# Minibinder designs against an OmpA-like domain

The starting design is a helical minibinder of 90 residues, set against an OmpA-like domain-containing protein from Alphaproteobacteria.

Target sequence: MAVPTPPEPKAESTASLTTGEDGRLIRVVFDESQSKLPETAKPNLLKLADQVKNQRDVRLQLQAYAGGEDLKSNRARRLSLSRALSVRSFLIESGIRSTRIDVRALGDKTSDEPKNRVDITLAPR

Starting binder sequence: SSASRRREARRLRRAIRELIRAARRDIEAYRDAKRDFRYWVRMLEEGEDDDDDDVEFLRALAKGFIELLRELPLSARARRAIRRLERALA

Backbone model:
Amino acid sequence: MAVPTPPEPKAESTASLTTGEDGRLIRVVFDESQSKLPETAKPNLLKLADQVKNQRDVRLQLQAYAGGEDLKSNRARRLSLSRALSVRSFLIESGIRSTRIDVRALGDKTSDEPKNRVDITLAPR
Amino acid sequence: SSASRRREARRLRRAIRELIRAARRDIEAYRDAKRDFRYWVRMLEEGEDDDDDDVEFLRALAKGFIELLRELPLSARARRAIRRLERALA
């Protein structure tokens, strides 16, 4: 009956909110070589946490990536894990139980841009 | 008597099933935590070969371990180790 209203994000160079067709809820973009959670991403992450806090069956998957010209594959994996853990920690501090957050540190294994990012999706079952 | 034993068996089976339903999510969460723990230990050990002073990775990993482990029933030794790590992160 009700038509869903798409999220209305619009800071182009920071966190981007999308109504992802495959359950992608948020994309957090990081500065190259950095894993500190950007301050501009925090309001949207808090909003997501508030939305799913009382939906106890909802699990989130964090798919994290890293890229750079001189970045070796093993270093990309570590940086991507650091990014995923930064996002995960903020979601936990925002009220999401740690067992509802699944982390995938995928390093440089992405064909999508920007490489330096964490995508948040609904986890499978 | 054998009727008495059959009634007891039925009560026990029902109680066991109710326990399984109540605990299934918790057991699955522990399995996932064990998988994550092992994966993060491997990531730490792989970095040691590089002789790399990646303090930001270590701080993120330390915080991740603390957050993961706080939801588990832990020994006093493990709880003390967490407190020592928290002080080191401060």

All structures and binding effects described here are computed, not measured.

Binder helices 2 and 3 lie along an arginine-rich target helix. At the centre, binder W40, M43, F57 and A60 cover a patch formed by target R77, R78, L81, S82 and L85. At one end, an acidic binder loop meets target N74, R75 and R78. At the other, binder K63, E67 and E71 reach the target stretch from R88 to S98. Along the side, binder D32, R35 and Y39 meet target R59, D102 and the backbone of A105, respectively.

## 1. E46→R

The E46→R variant's predicted affinity is about that of the starting design. In helix 2, E46 forms a salt bridge with target R77, and arginine puts a like charge there instead. The bridge appears dispensable, perhaps because water screens these charges. The starting design remains the current lead.

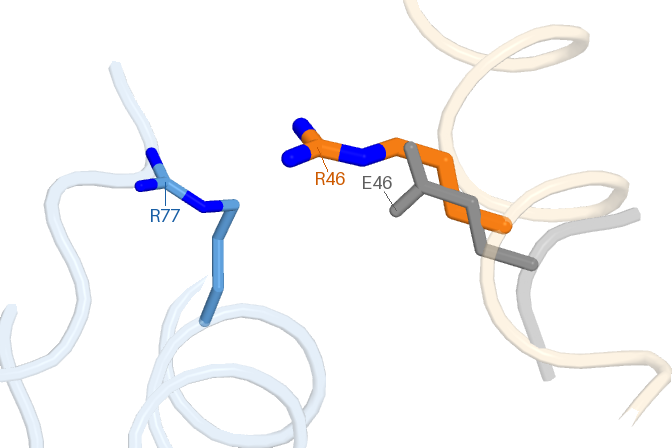
E46→R beside target R77, with the old side chain in gray, the new one in orange and target residues in blue. Here and below, any dashes link polar atoms that lie close in one sampled model; the text counts only contacts that most of the models share.

## 2. E56→D

Carrying E56→D, the binder is predicted to bind much like the current lead. This helix 3 glutamate only grazes target S35 and S82, and the shorter aspartate grazes just S35. Little is at stake in such marginal contact, and E56 stays.

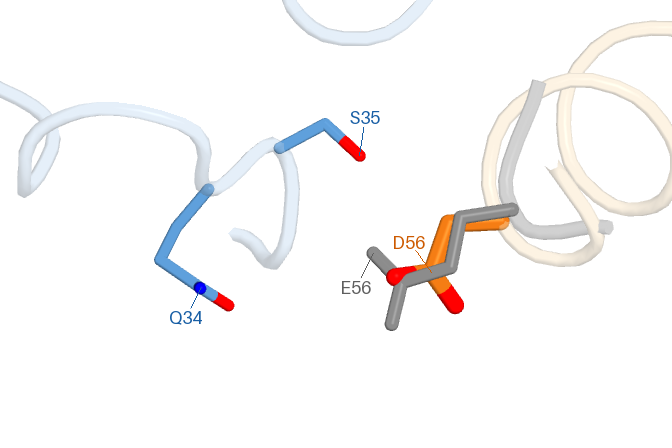
E56→D with target Q34 and S35.

## 3. L68→V

The computed verdict on L68→V is destabilizing for binding. L68, in helix 3, only brushes target R88, yet with valine the binder cannot be placed reliably, so its contacts offer no explanation. A shorter, β-branched side chain may support the helix less well. Leucine is retained.

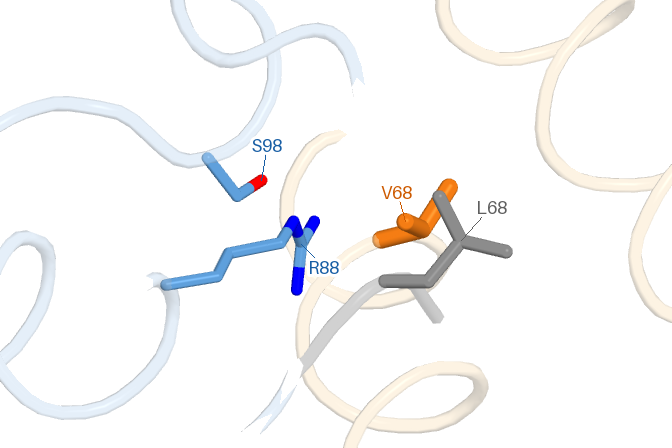
L68→V near target R88 and S98.

## 4. D32→R

With D32→R, predicted affinity for the target increases. The helix 2 aspartate forms a salt bridge with target R59, whereas arginine packs against R59 despite their shared charge. Binder E71 also gains contact with target T99 and loses a hydrogen bond to the S98 backbone. Arginines can lie against one another, and that packing may outweigh the lost bridge. This design becomes the current lead.

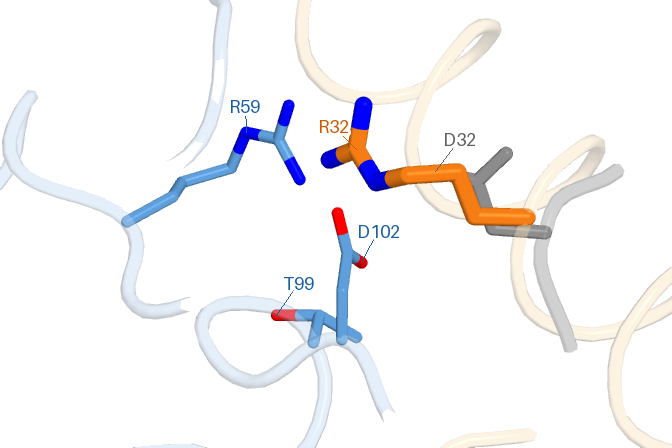
D32→R among target R59, T99 and D102.

## 5. E71→S

A binder carrying E71→S is expected to be about as strong as the current lead. In helix 3, E71 pairs with target R97 and rests against T99, while serine merely skims S98 and T99. Binder F57 also loses contact with target L81. These losses seem affordable, but the replacement is not carried forward.

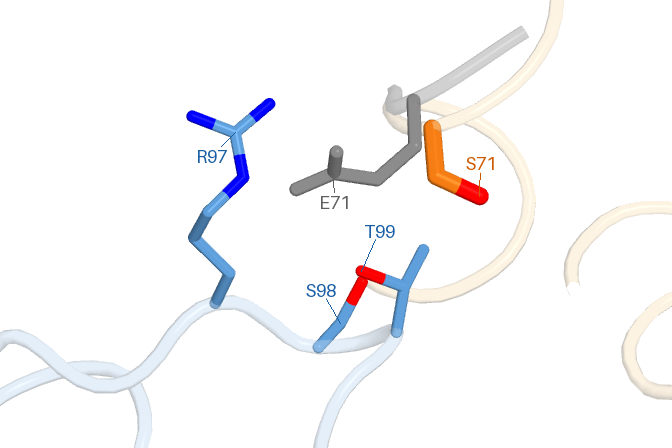
E71→S alongside target R97, S98 and T99.

## 6. R32→Q

R32→Q is predicted to destabilize binding. Glutamine removes the like-charge pairing with target R59 and hydrogen-bonds to it, but gives up the packing. Binder W40 gains contact with target R88, and E71 trades T99 for the S98 backbone again. Since arginine beats both aspartate and glutamine, its long side chain plausibly offers more here than a polar bond does. R32 stays.

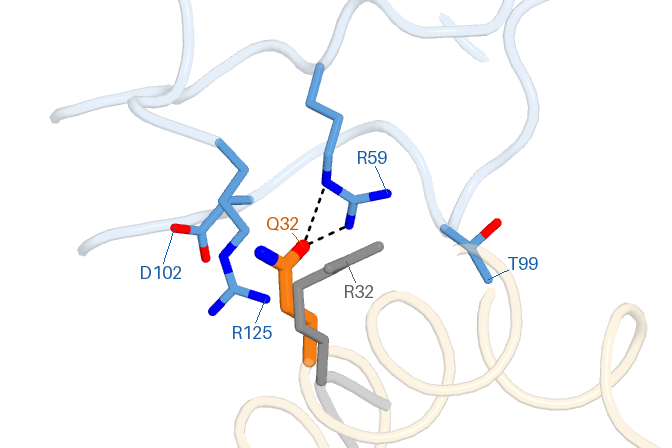
R32→Q with target R59, T99, D102 and R125.

## 7. D54→S

The D54→S variant maintains its modelled affinity. D54, early in helix 3, makes glancing contact with target R75 and R78, and serine has no lasting contact. Binder D53 picks up a salt bridge with R78, suggesting that neighbouring acids can cover for one another. The current lead is unchanged.

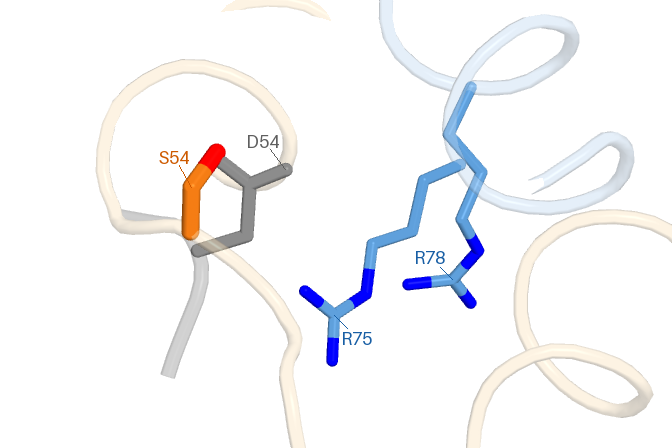
D54→S near target R75 and R78.

## 8. G64→Y

Carrying G64→Y, the binder is predicted to be far weaker than the current lead. This helix 3 glycine lightly touches target R88, and with tyrosine no reliable bound arrangement emerges. The likely reason is crowding, as a large ring may not fit where the helices approach closely. Glycine is kept.

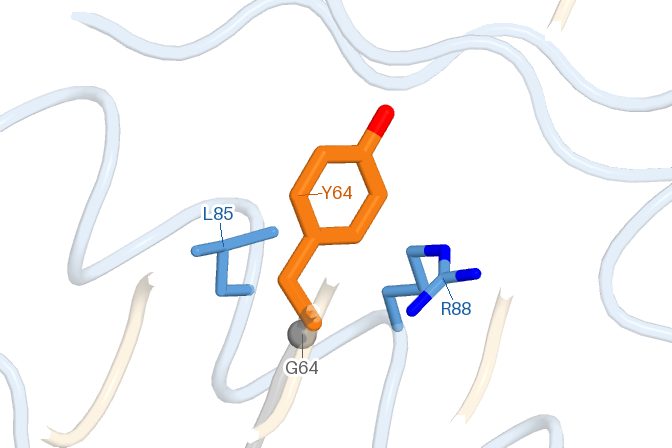
G64→Y facing target L85 and R88.

## 9. Y30→D

Y30→D is computed to be strongly stabilizing for binding. Tyrosine, in the loop before helix 2, makes no persistent target contact, and aspartate only grazes T99. Elsewhere, binder W40 gains packing with target R88, and E71 shifts from T99 to S98, packing against it and hydrogen-bonding to its backbone. Binder R25 loses its salt bridge with target D57, and A29 leaves T99.

The direct contact is too small to explain the gain. Aspartate may stabilize the start of helix 2, or suit the target's positive surface. This design becomes the current lead.

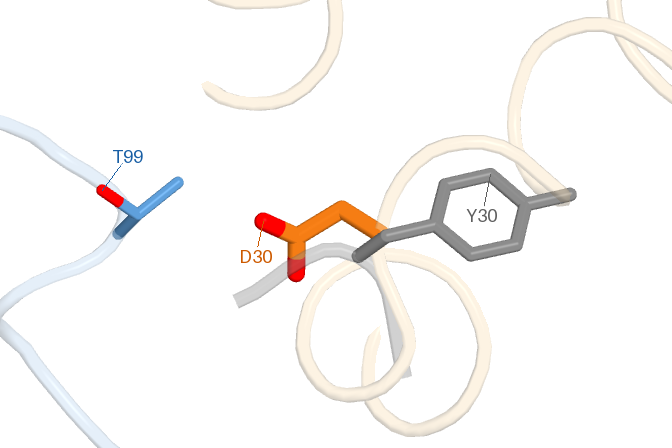
Y30→D beside target T99.

## 10. D51→A

The D51→A variant's affinity is predicted to hold level. Neither side chain at this position in the acidic loop keeps a contact with the target. With acids on both sides, one charge is probably easy to spare. D51 remains.

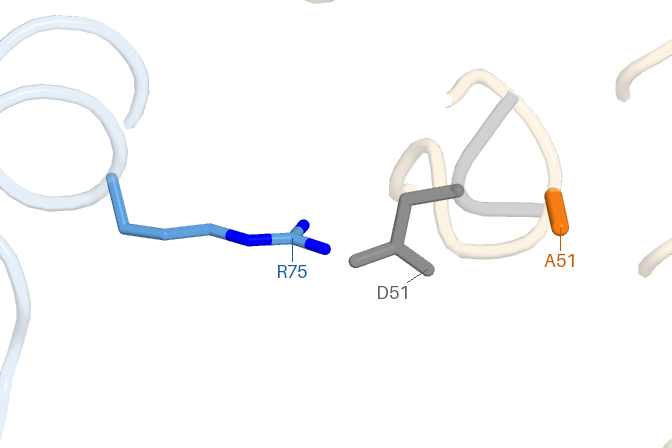
D51→A near target R75.

## 11. E67→K

With E67→K, the binder is expected to be weaker than the current lead. In helix 3, E67 forms a salt bridge with target R88, hydrogen-bonds to S89 and packs against S89 and I92, although it lies near the like-charged E93. Lysine keeps that packing and pairs with E93, but loses the bonds to R88 and S89. Binder M43 also loses contact with target R78. The glutamate's bonds appear worth more than the new pair, and E67 stays.

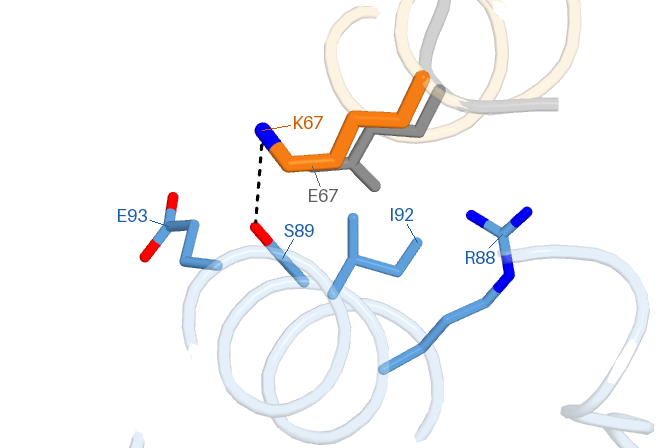
E67→K among target R88, S89, I92 and E93.

## 12. D51→E

The predicted effect of D51→E on binding is neutral. Glutamate keeps the charge and adds reach, but like aspartate it finds no regular partner on the target. Binder M43 loses its packing with target R78 at no apparent cost. The replacement is set aside.

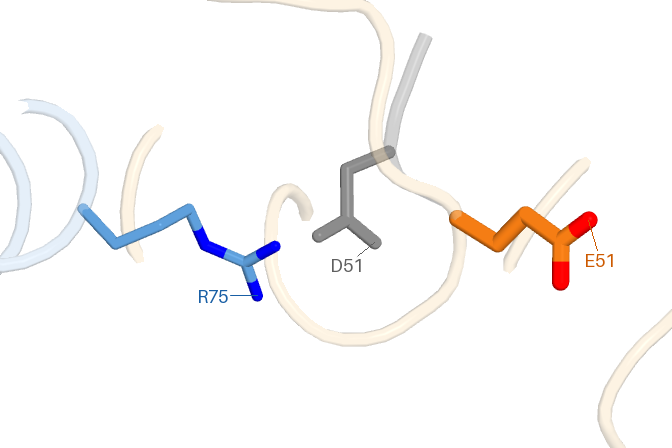
D51→E near target R75.

## 13. L61→Q

Predicted affinity falls sharply in the L61→Q variant. L61, in helix 3, only just meets target L81 and L85, and glutamine actually packs against L81. However, binder W40 loses contact with L81 and M43 with R78, while E67 no longer sits close to target E93. A polar amide is probably costly among these hydrophobic residues and may unsettle the binder's own packing. Leucine is retained.

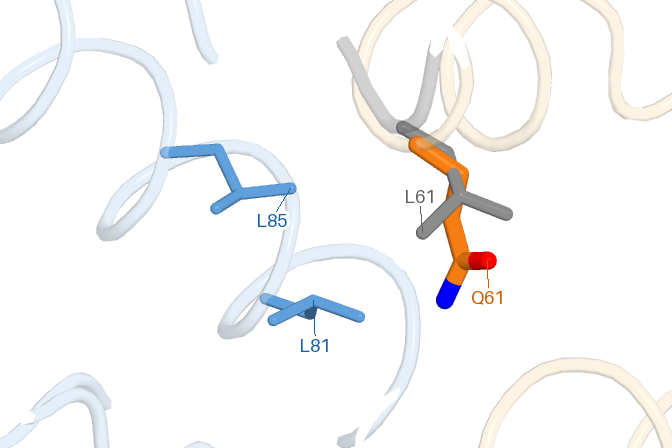
L61→Q opposite target L81 and L85.

## 14. E56→M

Carrying E56→M, the binder is predicted to match the current lead. Methionine packs against target S35 and L79, where glutamate only brushes S35 and S82. Added contact at this edge evidently brings no clear benefit, so E56 stays.

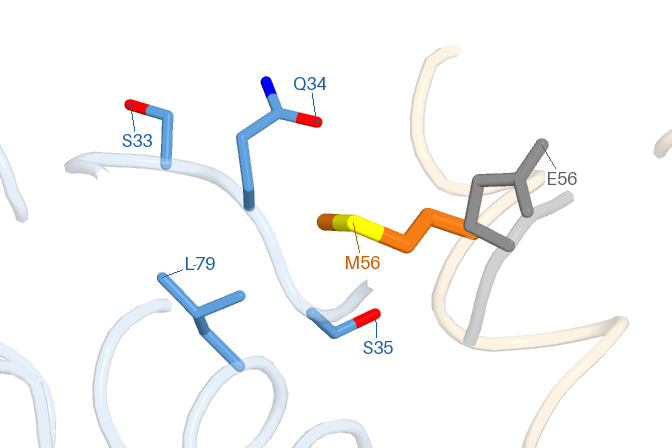
E56→M with target S33, Q34, S35 and L79.

## 15. W40→M

W40→M is computed to be neutral for binding. From helix 2, tryptophan covers target L81, L85 and R88, whereas methionine holds no consistent target contact. Binder M43 also loses its packing with target R78, and E71 its bridge to R97. The contacts do not explain why so much can be lost without penalty. W40 remains in the current lead.

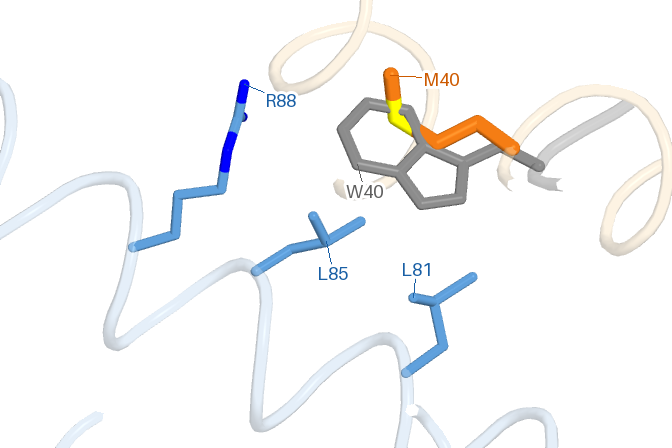
W40→M opposite target L81, L85 and R88.

## 16. D51→Y

The D51→Y variant keeps about the same predicted affinity. Tyrosine, like the aspartate it replaces, does not settle against the target. Small, acidic and aromatic residues all fare alike here, as would be expected of a flexible, exposed position. The current lead stands.

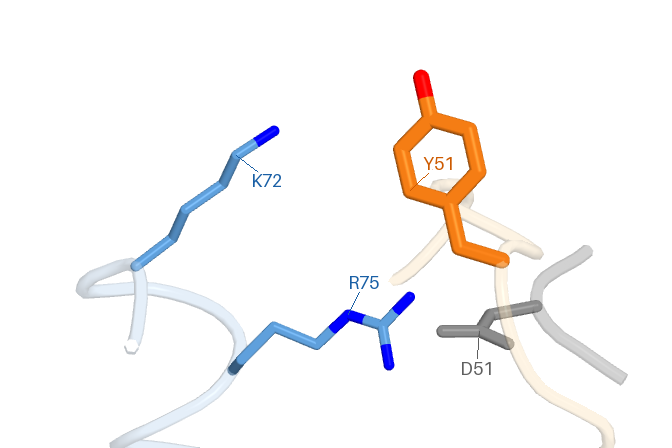
D51→Y near target K72 and R75.

## 17. W40→F

Carrying W40→F, the binder is predicted to be stronger than the current lead. Phenylalanine keeps tryptophan's packing with target L85 and R88 but not L81, and binder R32 gains contact with target T99. As with methionine, M43 loses target R78 and E71 loses its bridge to R97.

Taken together, the variants suggest that tryptophan's bulk offsets the value of its contacts. Methionine sheds both, while the smaller ring may fit more easily and still cover L85 and R88. This design becomes the current lead.

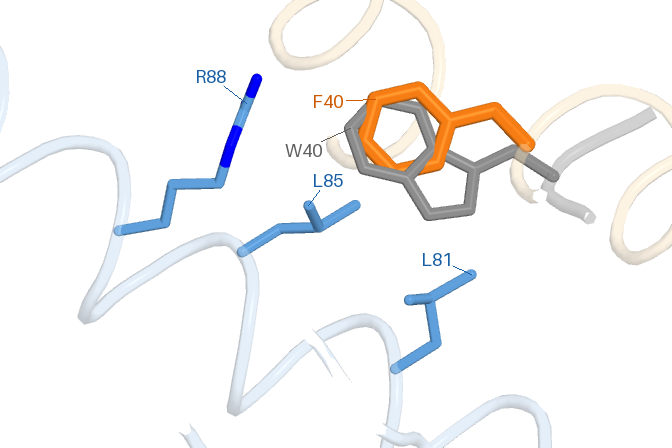
W40→F opposite target L81, L85 and R88.

## 18. G47→A

For G47→A, the modelled verdict on binding is neutral. At the end of helix 2, the glycine backbone hydrogen-bonds to target R78, while alanine only skims that residue. The bond may be worth little, or alanine's preference for helices may compensate. G47 is kept.

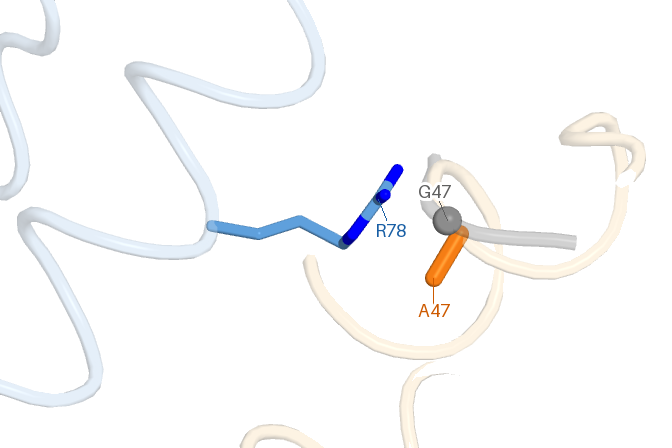
G47→A beside target R78.

## 19. D53→E

The D53→E variant's predicted affinity is essentially unchanged. Neither acid at this loop position engages the target consistently, and the charge is conserved. Binder A60 loses its packing with target L85 without an evident penalty. The replacement is not adopted.

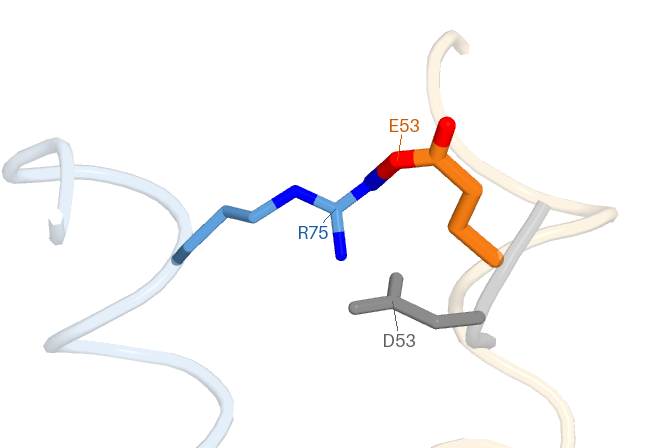
D53→E near target R75.

## The best design and what the target favors

The best design carries Y30→D/D32→R/W40→F. It is predicted to bind far better than the starting design, and its interface is modelled with confidence.

Final binder sequence: SSASRRREARRLRRAIRELIRAARRDIEADRRAKRDFRYFVRMLEEGEDDDDDDVEFLRALAKGFIELLRELPLSARARRAIRRLERALA

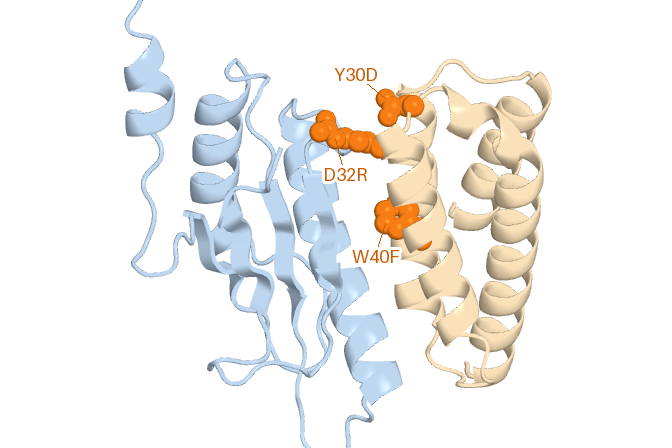
The whole final complex, with the target in pale blue, the binder in pale orange and the side chains that differ from the start as orange spheres.

The predictions favor a closely fitting hydrophobic centre over target L81, L85 and the neighbouring arginines. Binder F40, M43, F57 and A60 supply it, although only position 40 is varied here, and there phenylalanine is preferred to tryptophan. Around this centre, the predictions favor leucine at binder positions 61 and 68 and glycine at 64, whose backbone hydrogen-bonds to target R88 in the final model. All make only light contact when varied, yet glutamine at 61, tyrosine at 64 and valine at 68 each weaken predicted binding and are best avoided.

Among the binder's charged positions, the predictions favor glutamate at 67 for target R88 and S89, arginine at 32 to pack against target R59 and T99, and aspartate at 30, which probably acts indirectly. They disfavor lysine at 67, and aspartate or glutamine at 32, so charge pairing alone is a poor guide.

Binder positions 46, 47, 51, 53, 54, 56 and 71 tolerate the replacements tried, with no predicted gain. In the final model, binder D51 and D54 do form salt bridges with target R75 and R78, respectively. The loop's acids are only replaced one at a time, so its overall negative charge may still matter.